The binder, a nanobody, covered a surface of the bacterial toxin YoeB made up of one side of a helix, part of a strand and neighbouring loops. Every structure and binding outcome described here was computed, not measured.

Target sequence: MKIAFTELSWHDYLWFQQNDKKLLKRINLLIKAIARDPFDGIGKPEPLKANLSGYWSRRINSEHRLVYTIADRDLLIISCRFHYQR

Starting nanobody: EVQLVESGGGLVQPGGSLRLSCAASGFRIIYRGMSWVRQAPGKGLEWIGTIDVAERTAYNPSLKSLVTISRDNSKNTLYLQMNSLRAEDTATYYCAAAKNFGLITDYDGLEYWGQGTTVTVSS

Predicted starting complex, target first:
């Protein structure tokens, strides 16, 4: 399984690397969990709706969500900073 | 200062093709869904389509077969390819950026707008 980042999610990921290593470790655990089972596990996975339909979310903390999708058996990380808006 | 600058408009014959460009400055398009919207003379706004940060696209069903939206994040530029143009496609074409990274399918969620480029389809 390939794990890819959009330029948005890579920018977010690097922000955590420089600003909050504890949350970066949380993000890494969530990514590992998604790779094992995209639709179940830690972080309260939920499918998104409306203009975000086809994407899934897992909770990083109260402020941040990990948004992702599975395409052709690969994992694409869409965003990992801030709460998405519908 | 945030700017979206459309270019590539002009006069084109019926049946022709045209590619519009939208150069963004003051922000990175990697953060946002990006849209094209047009306004024919004397008419309201018509949403053409949107491409999100994962390059998913959505199009106005009435235009879907005639248009293709793409983005080049390295050039901070959005594109609109139009084919089989008709007189009814005469309009001012606007580039716009959504407030978030999602796939907006109307124009109410668009935050930054260009000044537009005019396309005239005439023989």
């Amino acid at each position: 399984m390939k794990i890819a980042f959009t330029e948005l999610s890579w920018h977010d990921y690097l922000w955590f690397q420089q600003n909050d290593k504890k949350l970066l470790k949380r993000i890494n655990l969530l990514i590992k969990a998604i790779a094992r089972d995209p639709f179940d596990g830690i972080g309260k996975p939920e499918p998104l709706k409306a203009n975000l339909s086809g994407y899934w979310s897992r909770r990083i903390n109260s402020e941040h969500r990990l948004v992702y999708t599975i395409a052709d058996r690969d994992l694409l990380i869409i965003s990992c900073r801030f709460h998405y808006q519908r | 200062e945030v700017q979206l600058v459309e270019s590539g408009g002009g006069l084109v014959q019926p049946g022709g093709s045209l590619r519009l460009s939208c150069a963004a400055s003051g922000f990175r398009i990697i953060y946002r869904g990006m849209s094209w919207v047009r306004q024919a003379p004397g008419k309201g706004l018509e949403w053409i389509g949107t491409i999100d940060v994962a390059e998913r696209t959505a199009y106005n069903p009435s235009l879907k077969s005639l248009v293709t939206i793409s983005r080049d994040n390295s050039k901070n530029t959005l594109y609109l390819q139009m084919n089989s143009l008709r007189a009814e496609d005469t309009a001012t074409y606007y580039c716009a950026a959504a407030k978030n990274f999602g796939l907006i399918t109307d124009y109410d969620g668009l935050e930054y707008w260009g000044q537009g480029t005019t396309v005239t389809v005439s023989s």

Residues are numbered sequentially along each chain, not by an antibody scheme.

## Variant 1

Ile104 in CDR3, which only grazed target Asn51, was mutated to Asn. Predicted affinity increased, and this variant became the current lead. Asn104 hydrogen-bonded to Asn51, suggesting that an amide suited this polar neighbour better than a hydrocarbon.

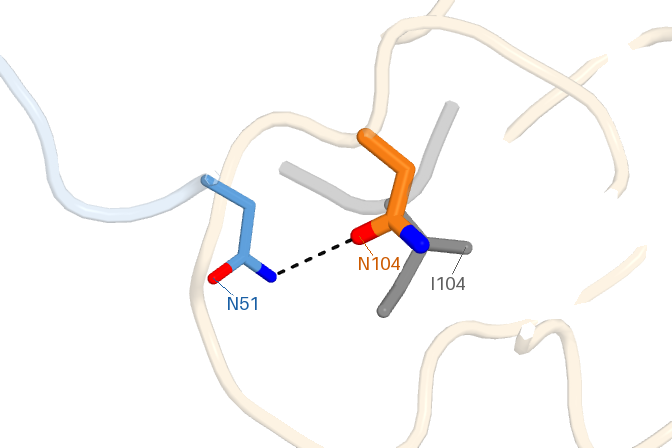
Ile104 to Asn beside target Asn51, with the old side chain gray, the new one orange and the target residue blue. Here and below, any dashes link polar atoms that lie close in one sampled model; the description keeps to bonds found in a majority of the models.

## Variant 2

Phe101 to Ile and Tyr107 to Thr were combined in CDR3. Phe101 had packed against target Leu8, Leu52, Tyr55, Val67, Ile78, Ser79 and Tyr84, while Tyr107 had no consistent partner. The pair was predicted to be beneficial and was carried forward. Ile101 retained only Leu52, and Thr107 made no lasting contact, so the contacts did not explain the gain.

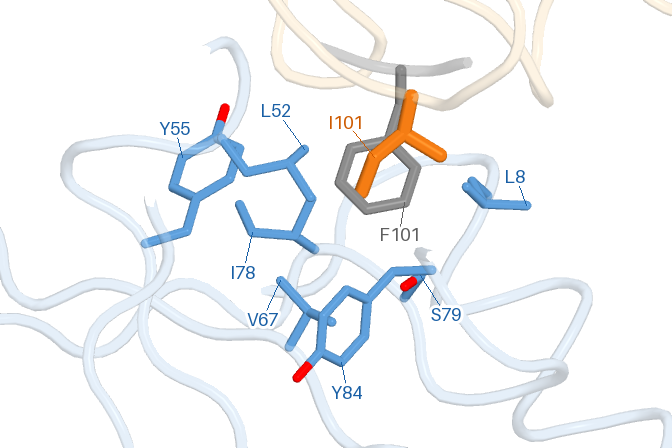
Phe101 to Ile among target residues including Leu8, Leu52, Tyr55 and Tyr84.

## Variant 3

In CDR2, Val53 to Trp was paired with Arg56 to Phe. Val53 had rested on target Leu8; Arg56 had hydrogen-bonded to the target's Ser53 backbone and to Tyr55, against which it also packed. The modelled interface deteriorated sharply, and neither mutation was kept. No reliable pose emerged, perhaps because of added bulk or the loss of arginine's hydrogen bonds.

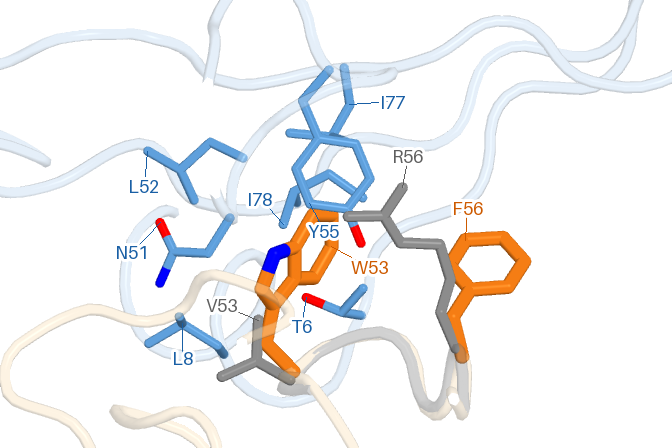
Val53 to Trp and Arg56 to Phe, overlaid on the lead's pose near target Leu8 and Tyr55.

## Variant 4

Asn104 to Pro replaced a hydrogen-bonding partner of target Asn51. The variant was predicted to bind worse, so Asn104 stayed. Proline merely packed against Asn51, and binder Asn100 also lost its hydrogen bond to that residue. Packing probably could not compensate for these polar contacts.

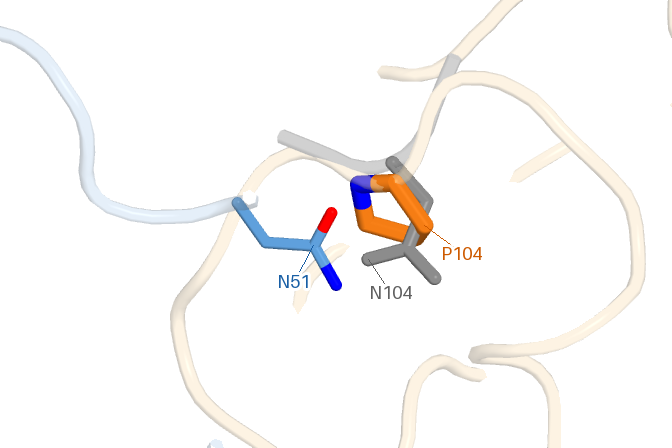
Asn104 to Pro beside target Asn51.

## Variant 5

Arg56 to Ile came with Gly102 to Asn. Arg56 had engaged target Ser53 and Tyr55, while Gly102 in CDR3 had brushed target Asn51 and Leu52. Predicted affinity decreased steeply, leaving the lead unchanged. The binder could not be placed with confidence. Isoleucine's side chain cannot hydrogen-bond, and replacing glycine may also have strained the loop.

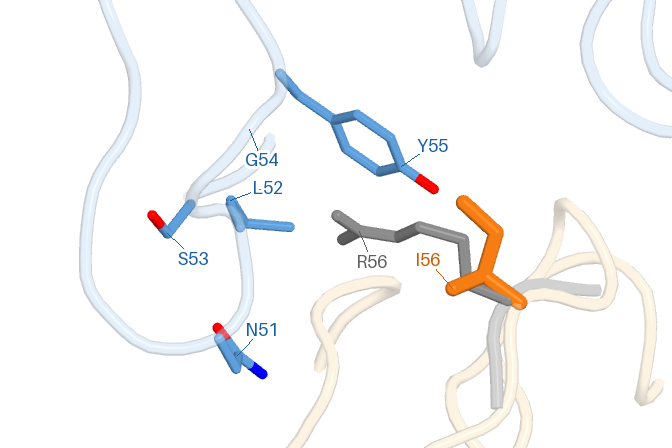
Arg56 to Ile, overlaid on the lead's pose near target Ser53 and Tyr55.

## Variant 6

Ile30 to Val in CDR1 accompanied Leu103 to Gln in CDR3. Ile30 had lightly touched target Leu8, and Leu103 had shared a backbone-to-backbone hydrogen bond with target Asn51. By the model, this variant was far less likely to bind, and it was dropped. Its pose was uncertain. Glutamine could make the same backbone bond, so the old contacts offered little explanation.

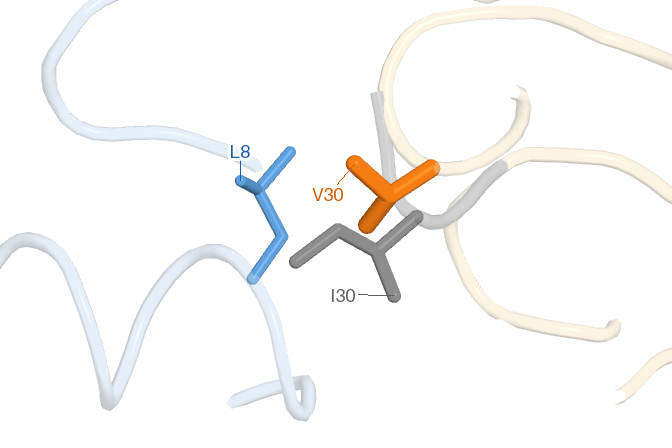
Ile30 to Val near target Leu8.

## Variant 7

Arg28 to Ser changed a CDR1 residue without a stable target contact, and Asn100 to Ser changed a CDR3 residue hydrogen-bonded to target Asn51. The modelled interface improved, giving a new lead. Ser28 remained unengaged, Ser100 kept the bond, and binder Tyr31 gained packing against target His83. Smaller side chains may have let the loops settle, though neither mutation could be credited alone.

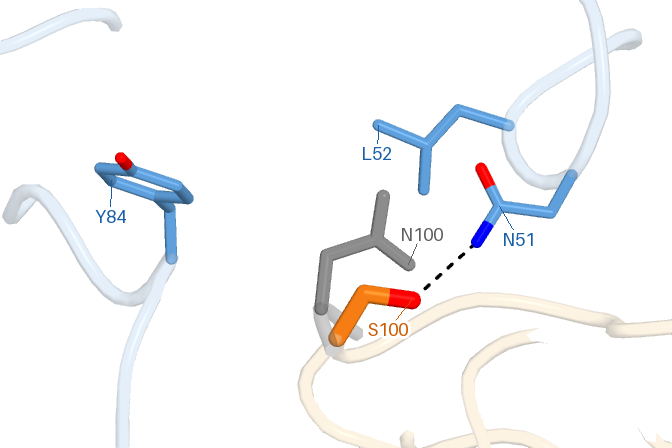
Asn100 to Ser near target Asn51, Leu52 and Tyr84.

## Variant 8

CDR1 received Ile30 to Asp and Arg32 to Phe. In the current lead, Ile30 lay against target Glu7 and His11, and Arg32 just reached target Arg86. The pair was predicted to be strongly deleterious and was discarded. No dependable binding mode was found. Repulsion between Asp30 and target Glu7 was one possible cause, and the loss of Arg32 another.

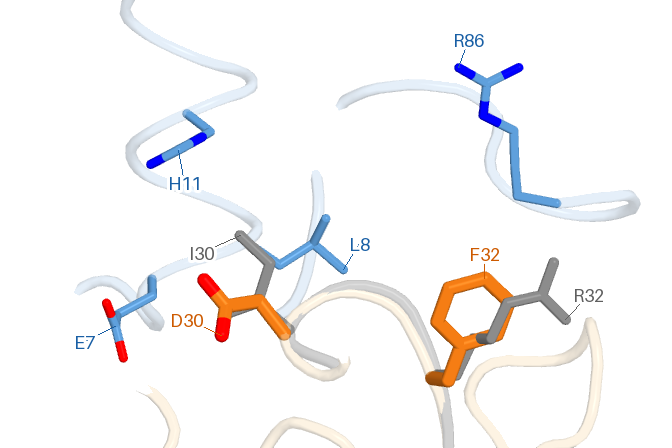
Ile30 to Asp and Arg32 to Phe, overlaid on the lead's pose near target Glu7, His11 and Arg86.

## Variant 9

Ile30 to Arg and Leu103 to Met altered the residues contacting, respectively, target Glu7 and His11 and the target's Asn51 backbone. This variant was predicted to bind much worse and was set aside. Its placement was unresolved. Arginine may have fitted the helix poorly, but its effect could not be separated from methionine's.

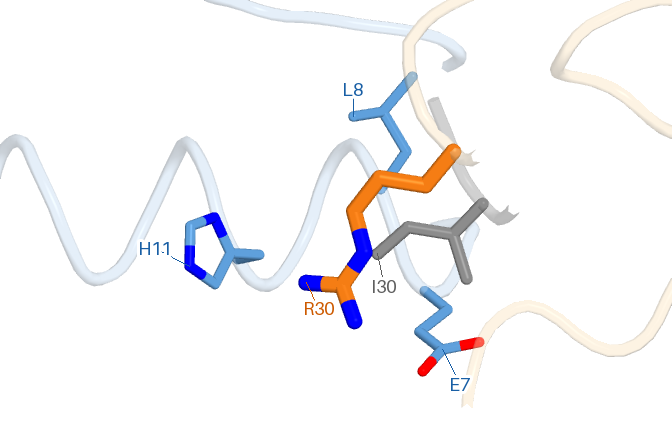
Ile30 to Arg near target Glu7, Leu8 and His11.

## Variant 10

Asp52 in CDR2, hydrogen-bonded to target Tyr55, was mutated to Phe. Predicted affinity decreased greatly, so Asp52 was retained. The model gave no trustworthy pose, plausibly because a bulky nonpolar ring could not replace a carboxylate as the tyrosine's partner.

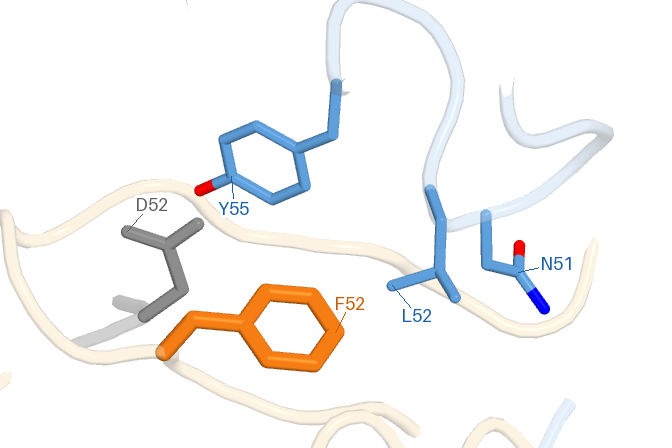
Binder Asp52 to Phe near target Asn51, Leu52 and Tyr55.

## Variant 11

Arg56 to Ile was now made alone. The lead's arginine bonded to the target's Ser53 backbone and lay against Tyr55. The mutation was predicted to be highly deleterious and was not kept. With no clear pose remaining, the likely explanation was that isoleucine lacked arginine's reach and hydrogen-bond donors.

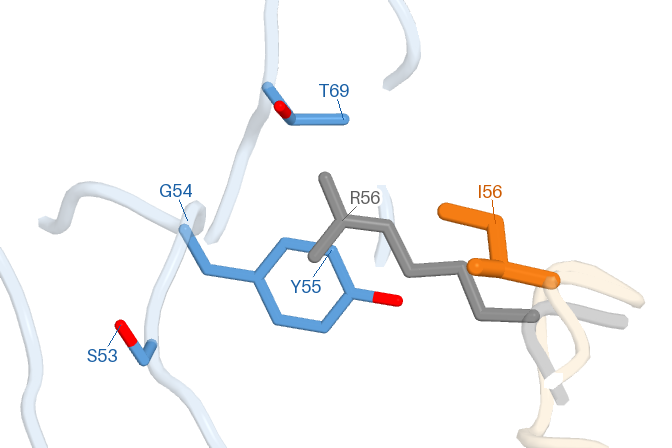
Arg56 to Ile near target Ser53, Gly54, Tyr55 and Thr69.

## Variant 12

Arg56 to Tyr replaced the partner of target Ser53 and Tyr55, while Asn104 to Asp replaced a partner of target Asn51. The model made binding far less likely, and the lead stood. The binder's orientation was uncertain. Tyrosine may have been unable to mimic arginine's bonding, and aspartate gave up a donor while adding a charge.

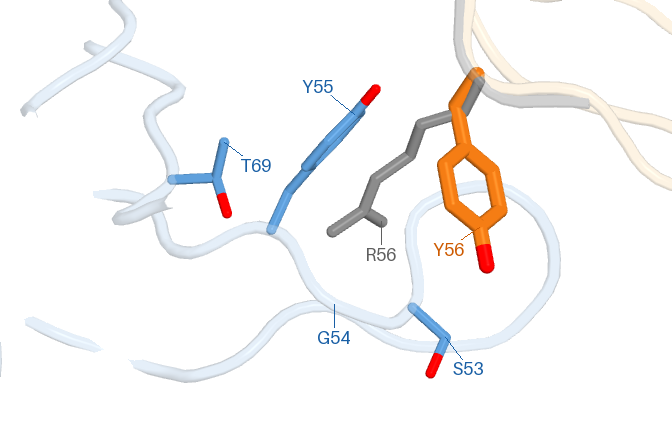
Arg56 to Tyr, overlaid on the lead's pose near target Ser53 and Tyr55.

## Variant 13

Arg32 to Gly removed a side chain that only skimmed target Arg86. The modelled interface deteriorated severely, and Arg32 stayed. Gly32 had no persistent target contact. So slight a lost contact hardly explained the result; arginine may instead have supported the shape of the binder's loops.

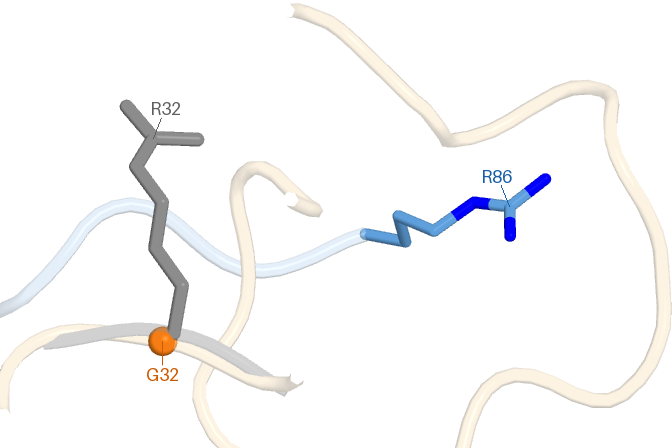
Arg32 to Gly near target Arg86.

## Variant 14

Asp52 to Leu again replaced the binder residue hydrogen-bonded to target Tyr55. The variant was predicted to bind far worse and was dropped. It had no convincing pose. Since leucine is closer to aspartate in size than phenylalanine is, lost polarity seemed a likelier shared cause than bulk.

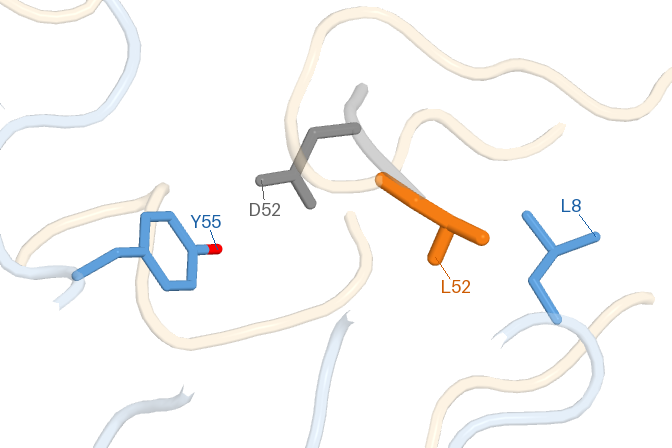
Asp52 to Leu near target Leu8 and Tyr55.

## Variant 15

Arg56 to Gln was combined with Leu103 to His. Arg56 had contacted target Ser53 and Tyr55, and Leu103 the backbone of target Asn51. A large decrease in predicted affinity left the lead in place. The complex could not be modelled reliably. Glutamine, though polar, is shorter than arginine and uncharged, which may have mattered; histidine could also have contributed.

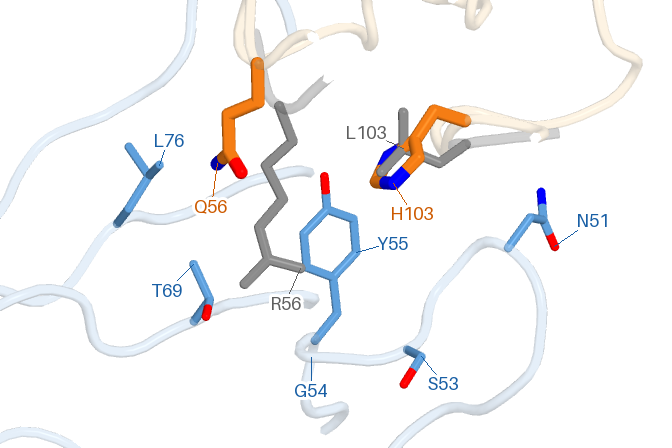
Arg56 to Gln and Leu103 to His near target Asn51, Ser53 and Tyr55.

## Variant 16

Ser100 to Asn and Ile101 to Thr changed adjacent CDR3 residues. Ser100 had hydrogen-bonded to target Asn51, and Ile101 had nestled against target Leu52 and His83. Together they were predicted to be severely deleterious, and neither was kept. No secure pose emerged. Because earlier leads had tolerated Asn100, suspicion fell on the polar threonine, although it was not tested alone.

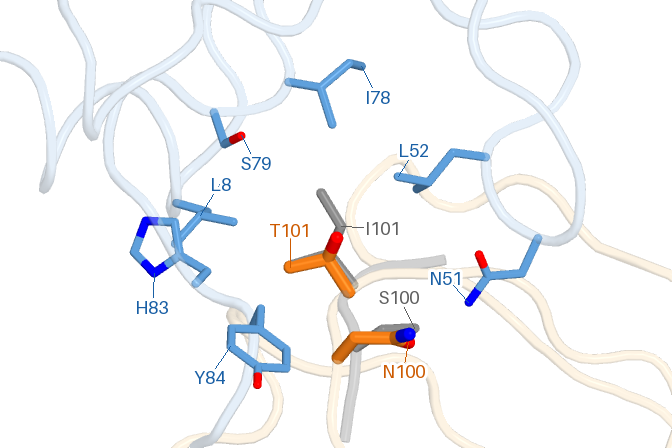
Ser100 to Asn and Ile101 to Thr, overlaid on the lead's pose near target Asn51, Leu52 and His83.

## The final lead

Variant 7 was the best overall and was predicted to bind far better than the start. It carried Arg28 to Ser, Asn100 to Ser, Phe101 to Ile, Ile104 to Asn and Tyr107 to Thr.

Final sequence: EVQLVESGGGLVQPGGSLRLSCAASGFSIIYRGMSWVRQAPGKGLEWIGTIDVAERTAYNPSLKSLVTISRDNSKNTLYLQMNSLRAEDTATYYCAAAKSIGLNTDTDGLEYWGQGTTVTVSS

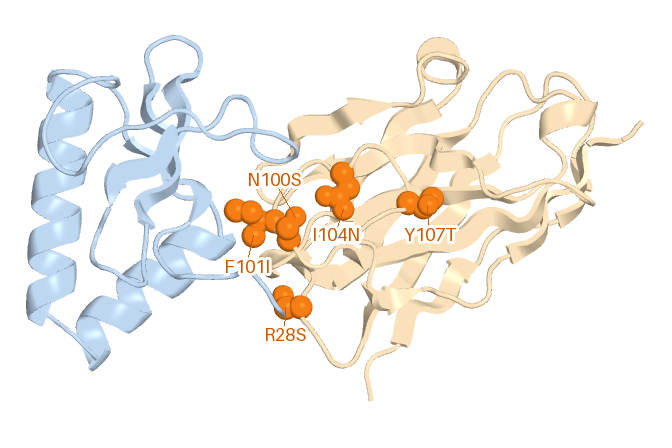
The final complex, with the target pale blue, the binder pale orange and side chains that differ from the start as orange spheres.

## What the predictions favored

In CDR2, the predictions favored charged hydrogen-bonding residues: Asp52 for target Tyr55, and Arg56 for the target's Ser53 backbone and for packing against Tyr55. Around target Asn51, they favored the compact polar side chains of binder Ser100 and Asn104, alongside the backbone bond from Leu103.

Hydrophobic and aromatic binder residues supplied much of the packing: Ile101 against target Leu52 and His83, Ile30 against Glu7 and His11, Tyr31 against Leu8 and His83, and Val53 against Leu8. Framework Asn73 hydrogen-bonded to target Glu7, though, like Tyr31, it was never varied.

Single mutations argued against nonpolar residues at binder positions 52 and 56, proline at 104 and glycine at 32. Replacing Ile30, Val53, Gly102 or Leu103, or making position 101 polar, was disfavored only in paired mutations, so those cautions were less certain.